The target is a DUF4442 domain-containing protein from Draconibacterium, possibly just one domain of the full protein.

Target sequence: MNTIDLPLNKHTGLKKMAKSTDYIFTMPPDEKLLNHLGTLHAGALFILAEATSGEFLLEEFKTVVNKVVPVVRKAEIKFSKPANGIVYSKADYVNSDREEALLELESRKRTNIKVKVDLYNTSRERVFSSVFCWFIIMN

The binder is an 82-residue minibinder that starts as: QEYDIEKFPPELKQLLKEMAKNYPNYAKNNGDKPFLKRILEKGKLDPEDLLILYLLISFHFDKDGSGSISYDEFKAQVEANQ

Folding the sequences together gives this model.
Amino acid sequence: MNTIDLPLNKHTGLKKMAKSTDYIFTMPPDEKLLNHLGTLHAGALFILAEATSGEFLLEEFKTVVNKVVPVVRKAEIKFSKPANGIVYSKADYVNSDREEALLELESRKRTNIKVKVDLYNTSRERVFSSVFCWFIIMN
Amino acid sequence: QEYDIEKFPPELKQLLKEMAKNYPNYAKNNGDKPFLKRILEKGKLDPEDLLILYLLISFHFDKDGSGSISYDEFKAQVEANQ
């Protein structure tokens, strides 16, 4: 199942960014996603960020994807500016890297990974920041 | 690296002018001018401007995503005319 084919994500108009870029997903300001102020609803921003975090992990853990169960344990979110227009996402590790996480997963059969997701507008301003705390268990 | 709008393919230059006319006030960000107005006034795009331009065009003209030109193809066409 592709992240963008999940019904809720598809409903939002979520699209994948080209792999040649540093970005993962983008979302247009479809009328159905707007709040009463005409900016993107906080829930729509969360959907974009959550989908971004999941896609980041699927790509990073591609070699073991059929051997693990990932679970989101916590999400910390900051809304910093109104999200007007197109938004696009970037993800990265907080305090680890892929090799460190894979080694811990192999030795301890579990690992904790924090994924930072930032959302940007067409003025390149960060409108949303987040940290998704994933718990990953080897089957 | 910057891309000169005057060196864009003629069809793309015309498209940008029409989009800027039809979308004169695409949602503002803390008082900023709409993206299309900013790049047309500046006359040049850096690499991230080009990406944002692609996103705007892609969402406006290919809402179902079928058969659209990829970002890498779009970028290559712009670069060939520079």
């Amino acid at each position: 199942m592709n992240t963008i084919d999940l019904p809720l994500n598809k409903h939002t108009g979520l699209k994948k960014m080209a792999k040649s870029t540093d970005y993962i997903f983008t979302m247009p300001p479809d009328e159905k996603l707007l709040n009463h102020l005409g900016t993107l609803h906080a829930g729509a921003l969360f959907i974009l960020a959550e989908a971004t975090s999941g896609e980041f992990l699927l790509e990073e853990f591609k070699t073991v994807v059929n051997k693990v169960v990932p679970v989101v344990r916590k999400a910390e979110i900051k809304f910093s500016k109104p999200a007007n227009g197109i938004v696009y996402s970037k993800a990265d590790y907080v305090n680890s890297d892929r090799e460190e996480a894979l080694l811990e997963l192999e030795s301890r059969k579990r690992t904790n990974i924090k994924v930072k997701v930032d959302l940007y507008n067409t003025s390149r301003e960060r409108v949303f920041s987040s940290v998704f705390c994933w718990f990953i268990i080897m089957n | 690296q910057e891309y000169d709008i005057e060196k864009f393919p003629p069809e793309l230059k015309q498209l940008l002018k029409e989009m800027a006319k039809n979308y004169p006030n695409y949602a503002k960000n803390n008082g900023d001018k709409p993206f299309l107005k900013r790049i047309l006034e500046k006359g040049k795009l850096d690499p991230e401007d080009l990406l944002i331009l692609y996103l705007l065009i892609s969402f406006h003209f290919d809402k179902d995503g079928s058969g659209s030109i990829s970002y890498d193809e779009f970028k290559a066409q712009v670069e060939a005319n520079q």

The site is mostly loops, including target residues 15 to 30, 84 to 86 and 121 to 124, with T26 and Y88 contributed by strands. Binder helix 3 lies across it, flanked by helix 2, helix 4 and nearby loops. All structures and binding effects here, however plausible, are computed predictions and have not been measured.

Each round mutates the binder and compares it with the baseline, the best design so far.

## Round 1: D72L

Binder D72, on helix 4, hydrogen bonds to target S20. With leucine there, the design scores below the baseline. L72 only grazes S20 and cannot hydrogen bond through its side chain, which probably explains the drop.

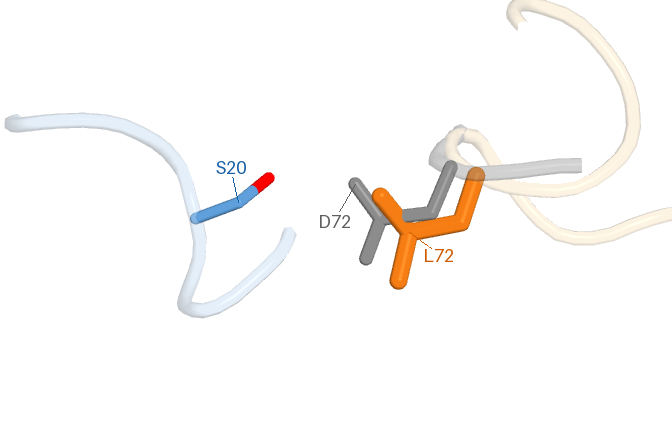
D72L beside target S20, with the old side chain gray, the new one orange and target residues blue. In every panel, a dashed line is a polar contact in that particular model; some don't hold up in repeat predictions, and the text doesn't count them.

## Round 2: N29P

Binder N29 sits in a loop, against target N84 and N121. The proline variant comes out ahead in the prediction and becomes the baseline.

Binder P29 itself hardly reaches N84. Meanwhile, binder D32 gains a hydrogen bond to target T122, and binder R38 loses one to that residue's backbone. Proline restricts backbone motion, so it may help by setting up the neighboring helix 2.

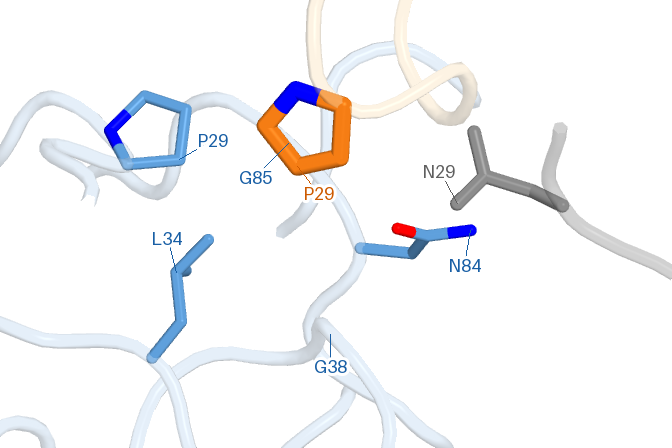
N29P near target N84 and G85, with the old binder laid onto the new pose.

## Round 3: P29R, L51I, F59Y

Binder P29 brushes target N84. On helix 3, L51 contacts target M17, T21 and Y23, and F59 contacts target P28 and I86. The variant scores about level with the baseline, so nothing carries forward.

R29 remains marginal, I51 keeps only T21, and Y59 adds target P29. Gains and losses may cancel, or all three changes may matter little.

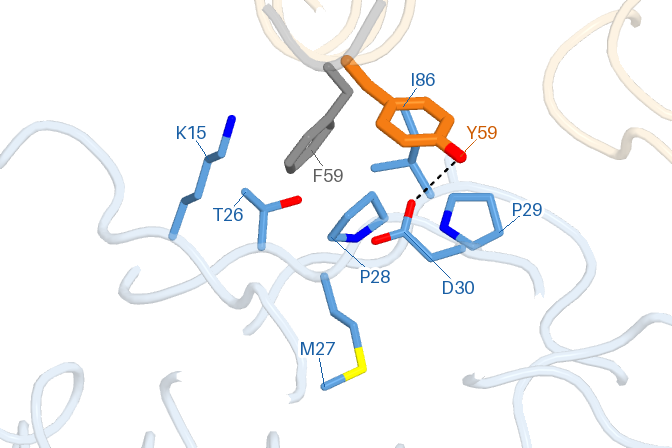
F59Y with target P28, P29, D30 and I86.

## Round 4: G31I, L51I, I57V, D64T

Binder G31, on helix 2, makes a backbone hydrogen bond with target N84. L51 touches target M17, T21 and Y23, while I57 and D64 have no stable target contacts. The modelled interaction gets stronger, and all four mutations are kept.

I31 now rests against target N84 and N121, I51 touches only T21, and V57 and T64 stay off the interface. Binder P29 gains a backbone hydrogen bond to N84 and binder D62 a salt bridge to target K15, though the binder's F35 loses target T122 and its E48 loses a hydrogen bond to target Y88. Added surface contact at position 31 is a plausible contributor, but it is not isolated.

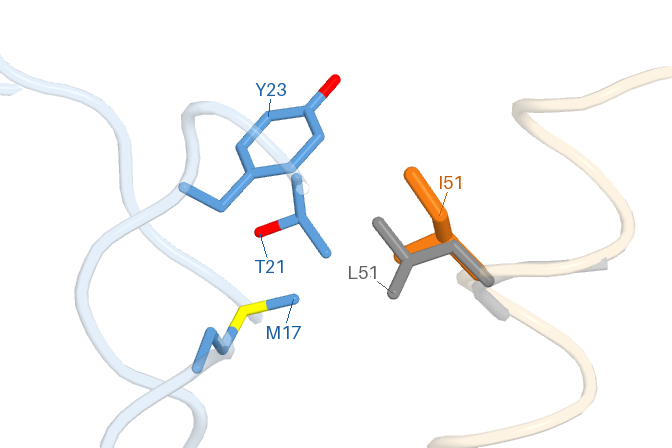
L51I with target M17, T21 and Y23.

## Round 5: L55F

Binder L55, in the middle of helix 3, nestles among target M17, T26, I86 and Y88. Phenylalanine is strongly disfavored by the calculation.

F55 touches the same four residues, and binder F35 and E48 even gain contacts, so the contacts alone don't explain this. My guess is that the rigid ring fits poorly in a space that suits leucine.

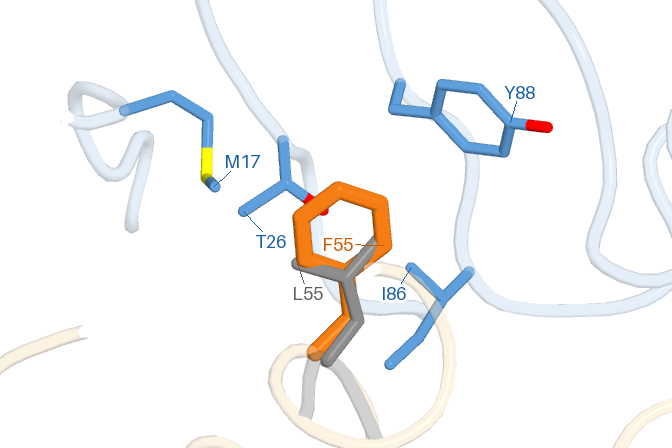
L55F among target M17, T26, I86 and Y88.

## Round 6: I31F

Binder I31 lies against target N84 and N121. This substitution comes out behind in the prediction. F31 keeps both contacts and adds a backbone hydrogen bond to target T122, but binder S58 loses its hydrogen bond to target K15. The larger ring may shift how the binder sits.

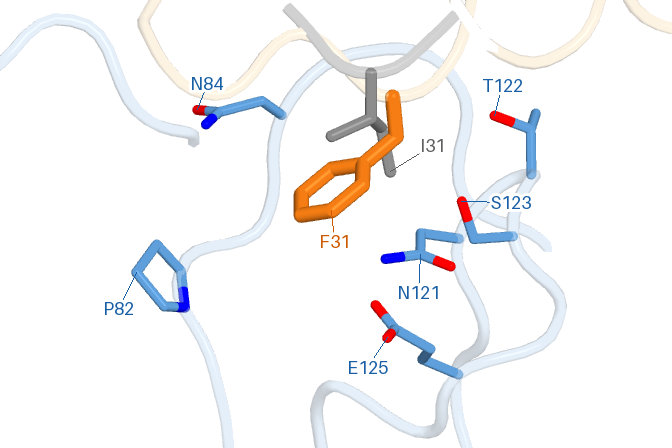
I31F with target N84, N121 and T122.

## Round 7: E6S, L56I, F59E, Y71F

Binder E6 is in a loop away from the interface. L56 touches target I86, F59 covers target P28, P29 and I86, and Y71 meets target A18 and T21. The combination scores far below the baseline.

No reliable binding mode emerges, so new contacts can't be assigned. F59E is a reasonable suspect because it puts a charge on a nonpolar patch.

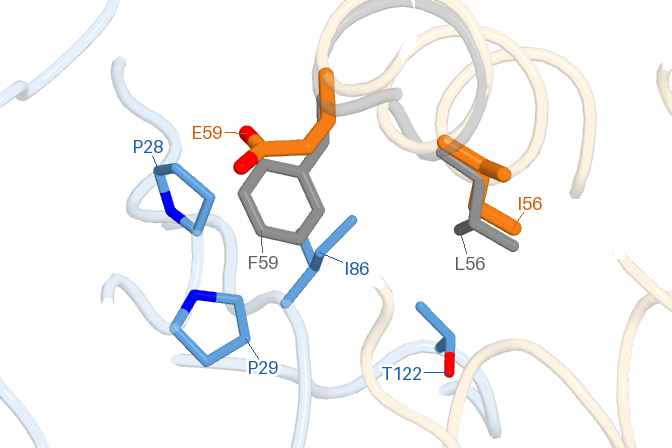
F59E and L56I near target P28, P29, I86 and T122, with the variant laid onto the earlier design's pose.

## Round 8: I31N, D32W, Y71T

Binder I31 contacts target N84 and N121, and Y71 contacts target A18 and T21. Binder D32 by now sits against target G85 and I86, hydrogen bonding to the I86 backbone and to T122. The modelled interaction gets much weaker.

The placement of the binder becomes uncertain. Tryptophan cannot copy aspartate's compact pair of hydrogen bond acceptors, though the other two mutations may also hurt.

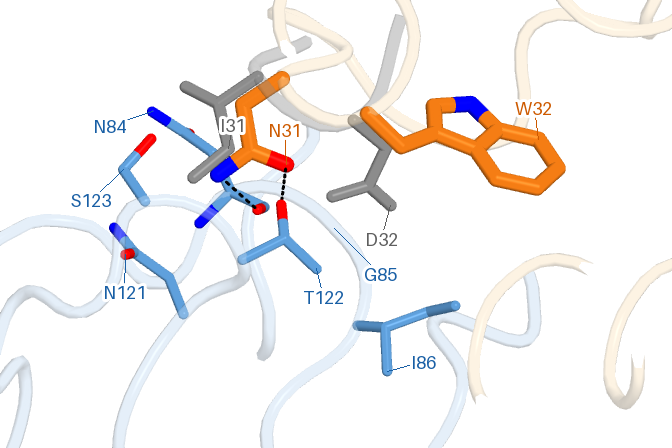
I31N and D32W with target N84, G85, I86, N121 and T122.

## Round 9: Y23W, D32L, D49K

Binder Y23, in a loop, skims target I86. D32 hydrogen bonds to target I86 and T122, and D49 on helix 3 forms a salt bridge with target R124. The calculation heavily disfavors this set and yields no trustworthy complex. Leucine removes the acceptors at 32, and lysine puts a positive charge by R124; either could be costly.

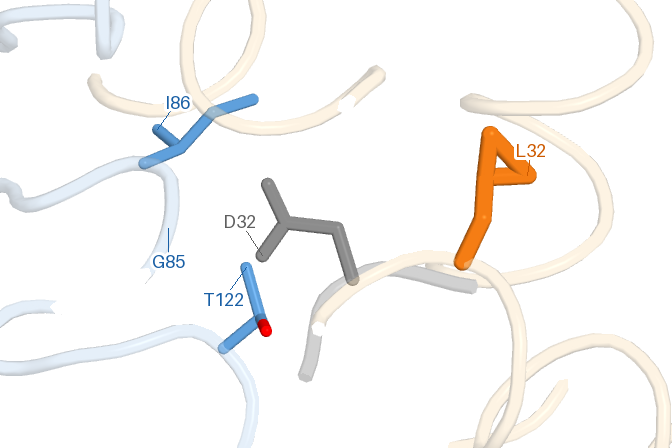
D32L near target G85, I86 and T122, with the variant laid onto the earlier design's pose.

## Round 10: I31L, D49N, L56F

The outgoing binder residues contact target N84 and N121 (I31), R124 (D49) and I86 (L56). In the prediction, the variant comes out far behind, without a dependable docking position. Asparagine removes the charge needed for the salt bridge, and the other mutations reshape nonpolar contacts, but their effects can't be separated.

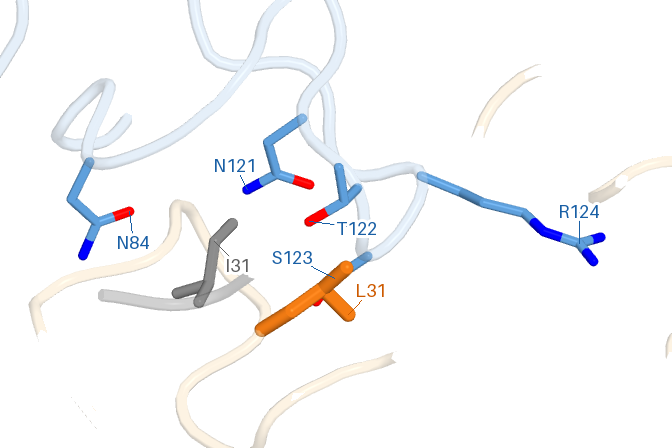
I31L near target N84, N121 and T122, with the variant laid onto the earlier design's pose.

## Round 11: P34A, F59Y, F61L

Binder F59 covers target P28, P29 and I86, while P34 on helix 2 and F61 on helix 3 make no lasting target contact. The trio scores above the baseline and replaces it.

Y59 keeps those contacts and adds a hydrogen bond to target D30, although binder A27 loses target N84 and binder S58 loses its bond to target K15. The hydroxyl is an appealing explanation, but F59Y was also in the neutral round 3, without that bond. A34 and L61 stay off the target and could help through the binder's fold.

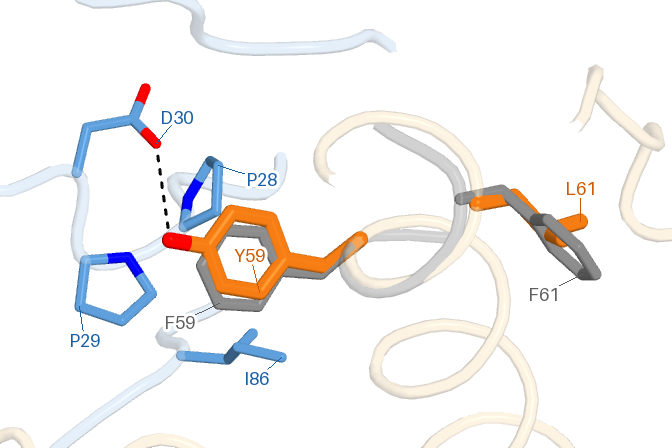
F59Y and F61L with target P28, P29, D30 and I86.

## Round 12: A27S, L56F, D62Q

Binder A27, in a loop, touches target G38, L56 touches target I86, and D62 pairs with target K15. The modelled interaction gets weaker.

S27 keeps G38 and F56 adds target T122, but binder Y59 loses I86. Q62 still hydrogen bonds to K15, without the charge pairing. That lost attraction or crowding near I86 could be responsible.

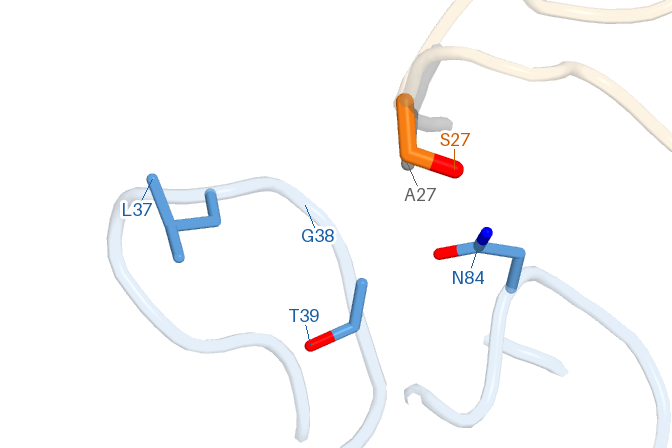
A27S with target L37, G38, T39 and N84.

## Round 13: Y26W, L56M, Y71M

Binder Y26 lies on target P29 and G85, L56 on target I86, and Y71 on target A18 and T21. Together the mutations are disfavored by the calculation.

W26 finds no steady partner, M56 retains I86, and M71 keeps only A18. The binder's D62 salt bridge and D72 hydrogen bond also disappear, suggesting a looser fit at both edges of the site.

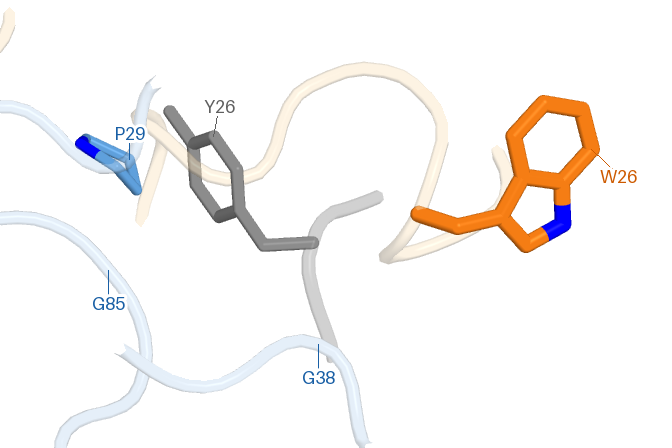
Y26W with target P29, G38 and G85.

## Round 14: D32F

Binder D32 tucks against target G85 and I86 and hydrogen bonds to the I86 backbone and T122. This single mutation scores far below the baseline.

F32 holds none of those contacts, and binder Y26 and A27 lose their hold on target P29, G85 and G38. The aspartate appears to anchor this whole stretch, which fits rounds 8 and 9.

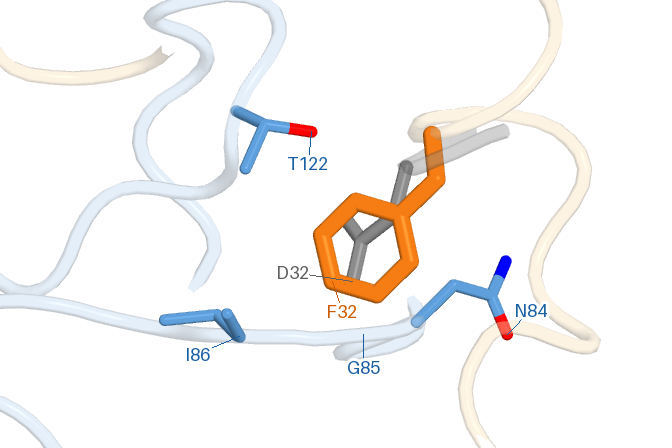
D32F with target N84, G85, I86 and T122.

## Round 15: A27L, E41K, K63A

Binder A27 touches target G38, while E41 on helix 2 and K63 on helix 3 have no consistent target partner. The design comes out behind in the prediction.

L27 still meets G38, and K41 and A63 remain out of contact, but binder Y26 loses target P29 and G85. Leucine may push the loop outward, though the two charge changes could also matter.

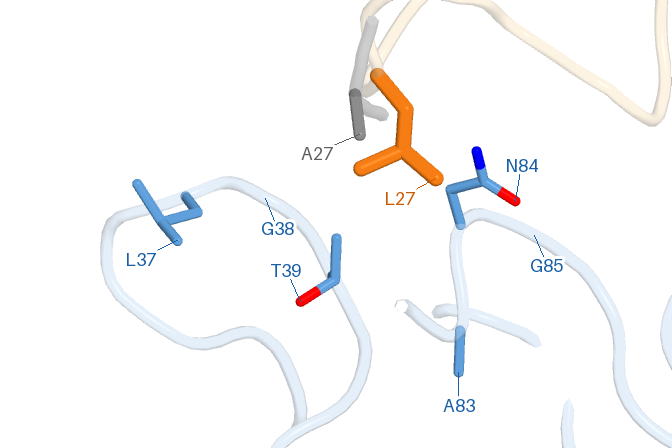
A27L with target L37, G38, T39 and N84.

## Round 16: I31V, L56Y, D72N

Binder I31 contacts target N84 and N121, L56 contacts target I86, and D72 hydrogen bonds to target S20. The modelled interaction weakens sharply.

V31 keeps only N84, N72 scarcely reaches S20, and binder Y26 and A27 lose their contacts. Y56 retains I86 and adds a hydrogen bond to target T122, apparently too little to offset such widespread losses.

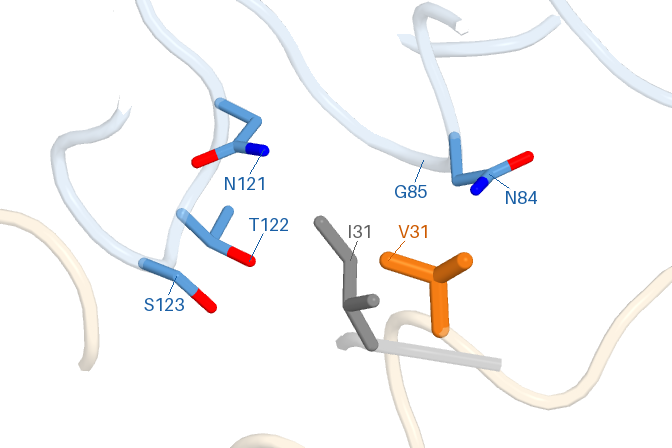
I31V with target N84, G85 and N121.

## Round 17: D32E, D62Y, D72K

These three binder aspartates engage target G85, I86 and T122 (D32), K15 (D62) and S20 (D72). The variant scores below the baseline.

E32 preserves both hydrogen bonds, although binder Y26 loses G85 and binder L56 loses I86. Y62 gives up the salt bridge and just brushes target D30, and K72 lets go of S20. Retaining a carboxylate at 32 may be why the drop is smaller than with D32F.

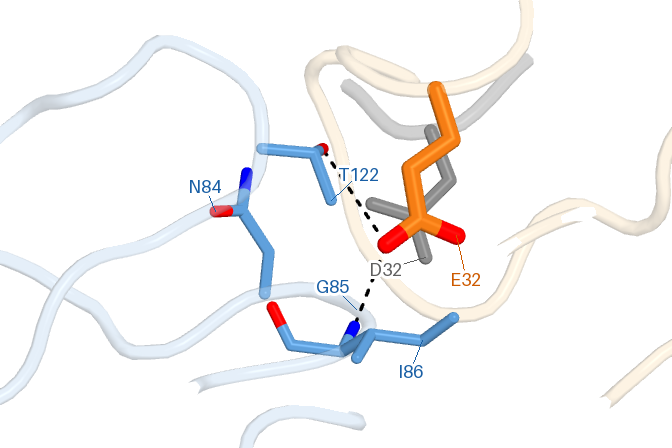
D32E with target G85, I86 and T122.

## Round 18: D46Q, D49Y, Y59L

Binder D46, in a loop, and D49 both form salt bridges with target R124. Y59 covers target P28, P29 and I86 and hydrogen bonds to target D30. The calculation strongly disfavors the set and cannot place the binder reliably. Removing both salt bridges and the aromatic ring probably strips away too much at once.

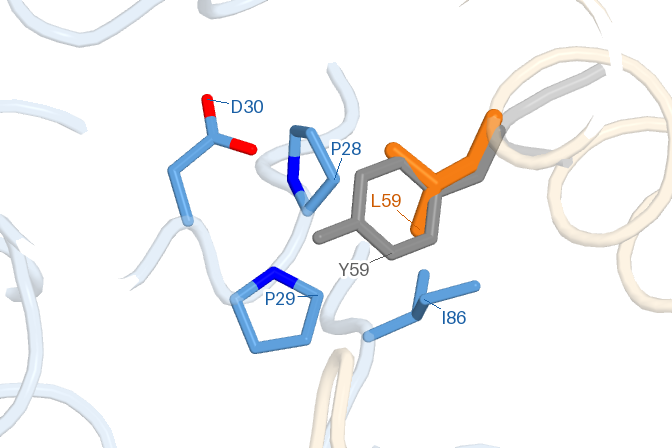
Y59L near target P28, P29, D30 and I86, with the variant laid onto the earlier design's pose.

## The resulting design

The best design is the one from round 11, carrying N29P, G31I, P34A, L51I, I57V, F59Y, F61L and D64T. It comes out far ahead of the start in the prediction, with a confidently modelled interface.

Final sequence: QEYDIEKFPPELKQLLKEMAKNYPNYAKPNIDKAFLKRILEKGKLDPEDLIILYLLVSYHLDKTGSGSISYDEFKAQVEANQ

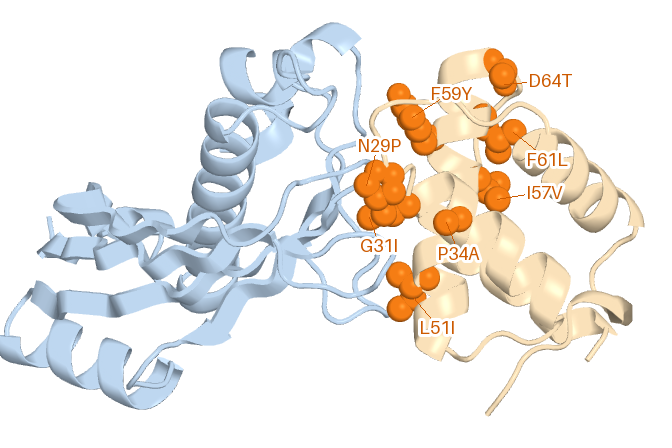
The whole final complex, with the target pale blue, the binder pale orange and side chains that differ from the start as orange spheres.

## What this target wants

The predictions favor a closely fitted nonpolar center on binder helix 3: L55 among target M17, T26, I86 and Y88, flanked by I51, I52 and L56. An aromatic residue suits position 59, over target P28 and P29, where tyrosine can also reach target D30.

Around that center they favor acidic binder residues: D32 for the target's I86 backbone and T122, D46 and D49 for R124, D62 for K15, and D72 for S20. Proline at binder 29 and isoleucine at 31 suit the region by target N84, while the binder's Y26, small A27 and Y71 cover the edges.

The clearest things to avoid, each tested alone, are phenylalanine at 32 or 55 and, less severely, phenylalanine at 31 or leucine at 72. Every variant that replaces D46, D49, L56, D62 or Y71 is also disfavored, but those always carry other mutations, so the case for each of these residues is less certain.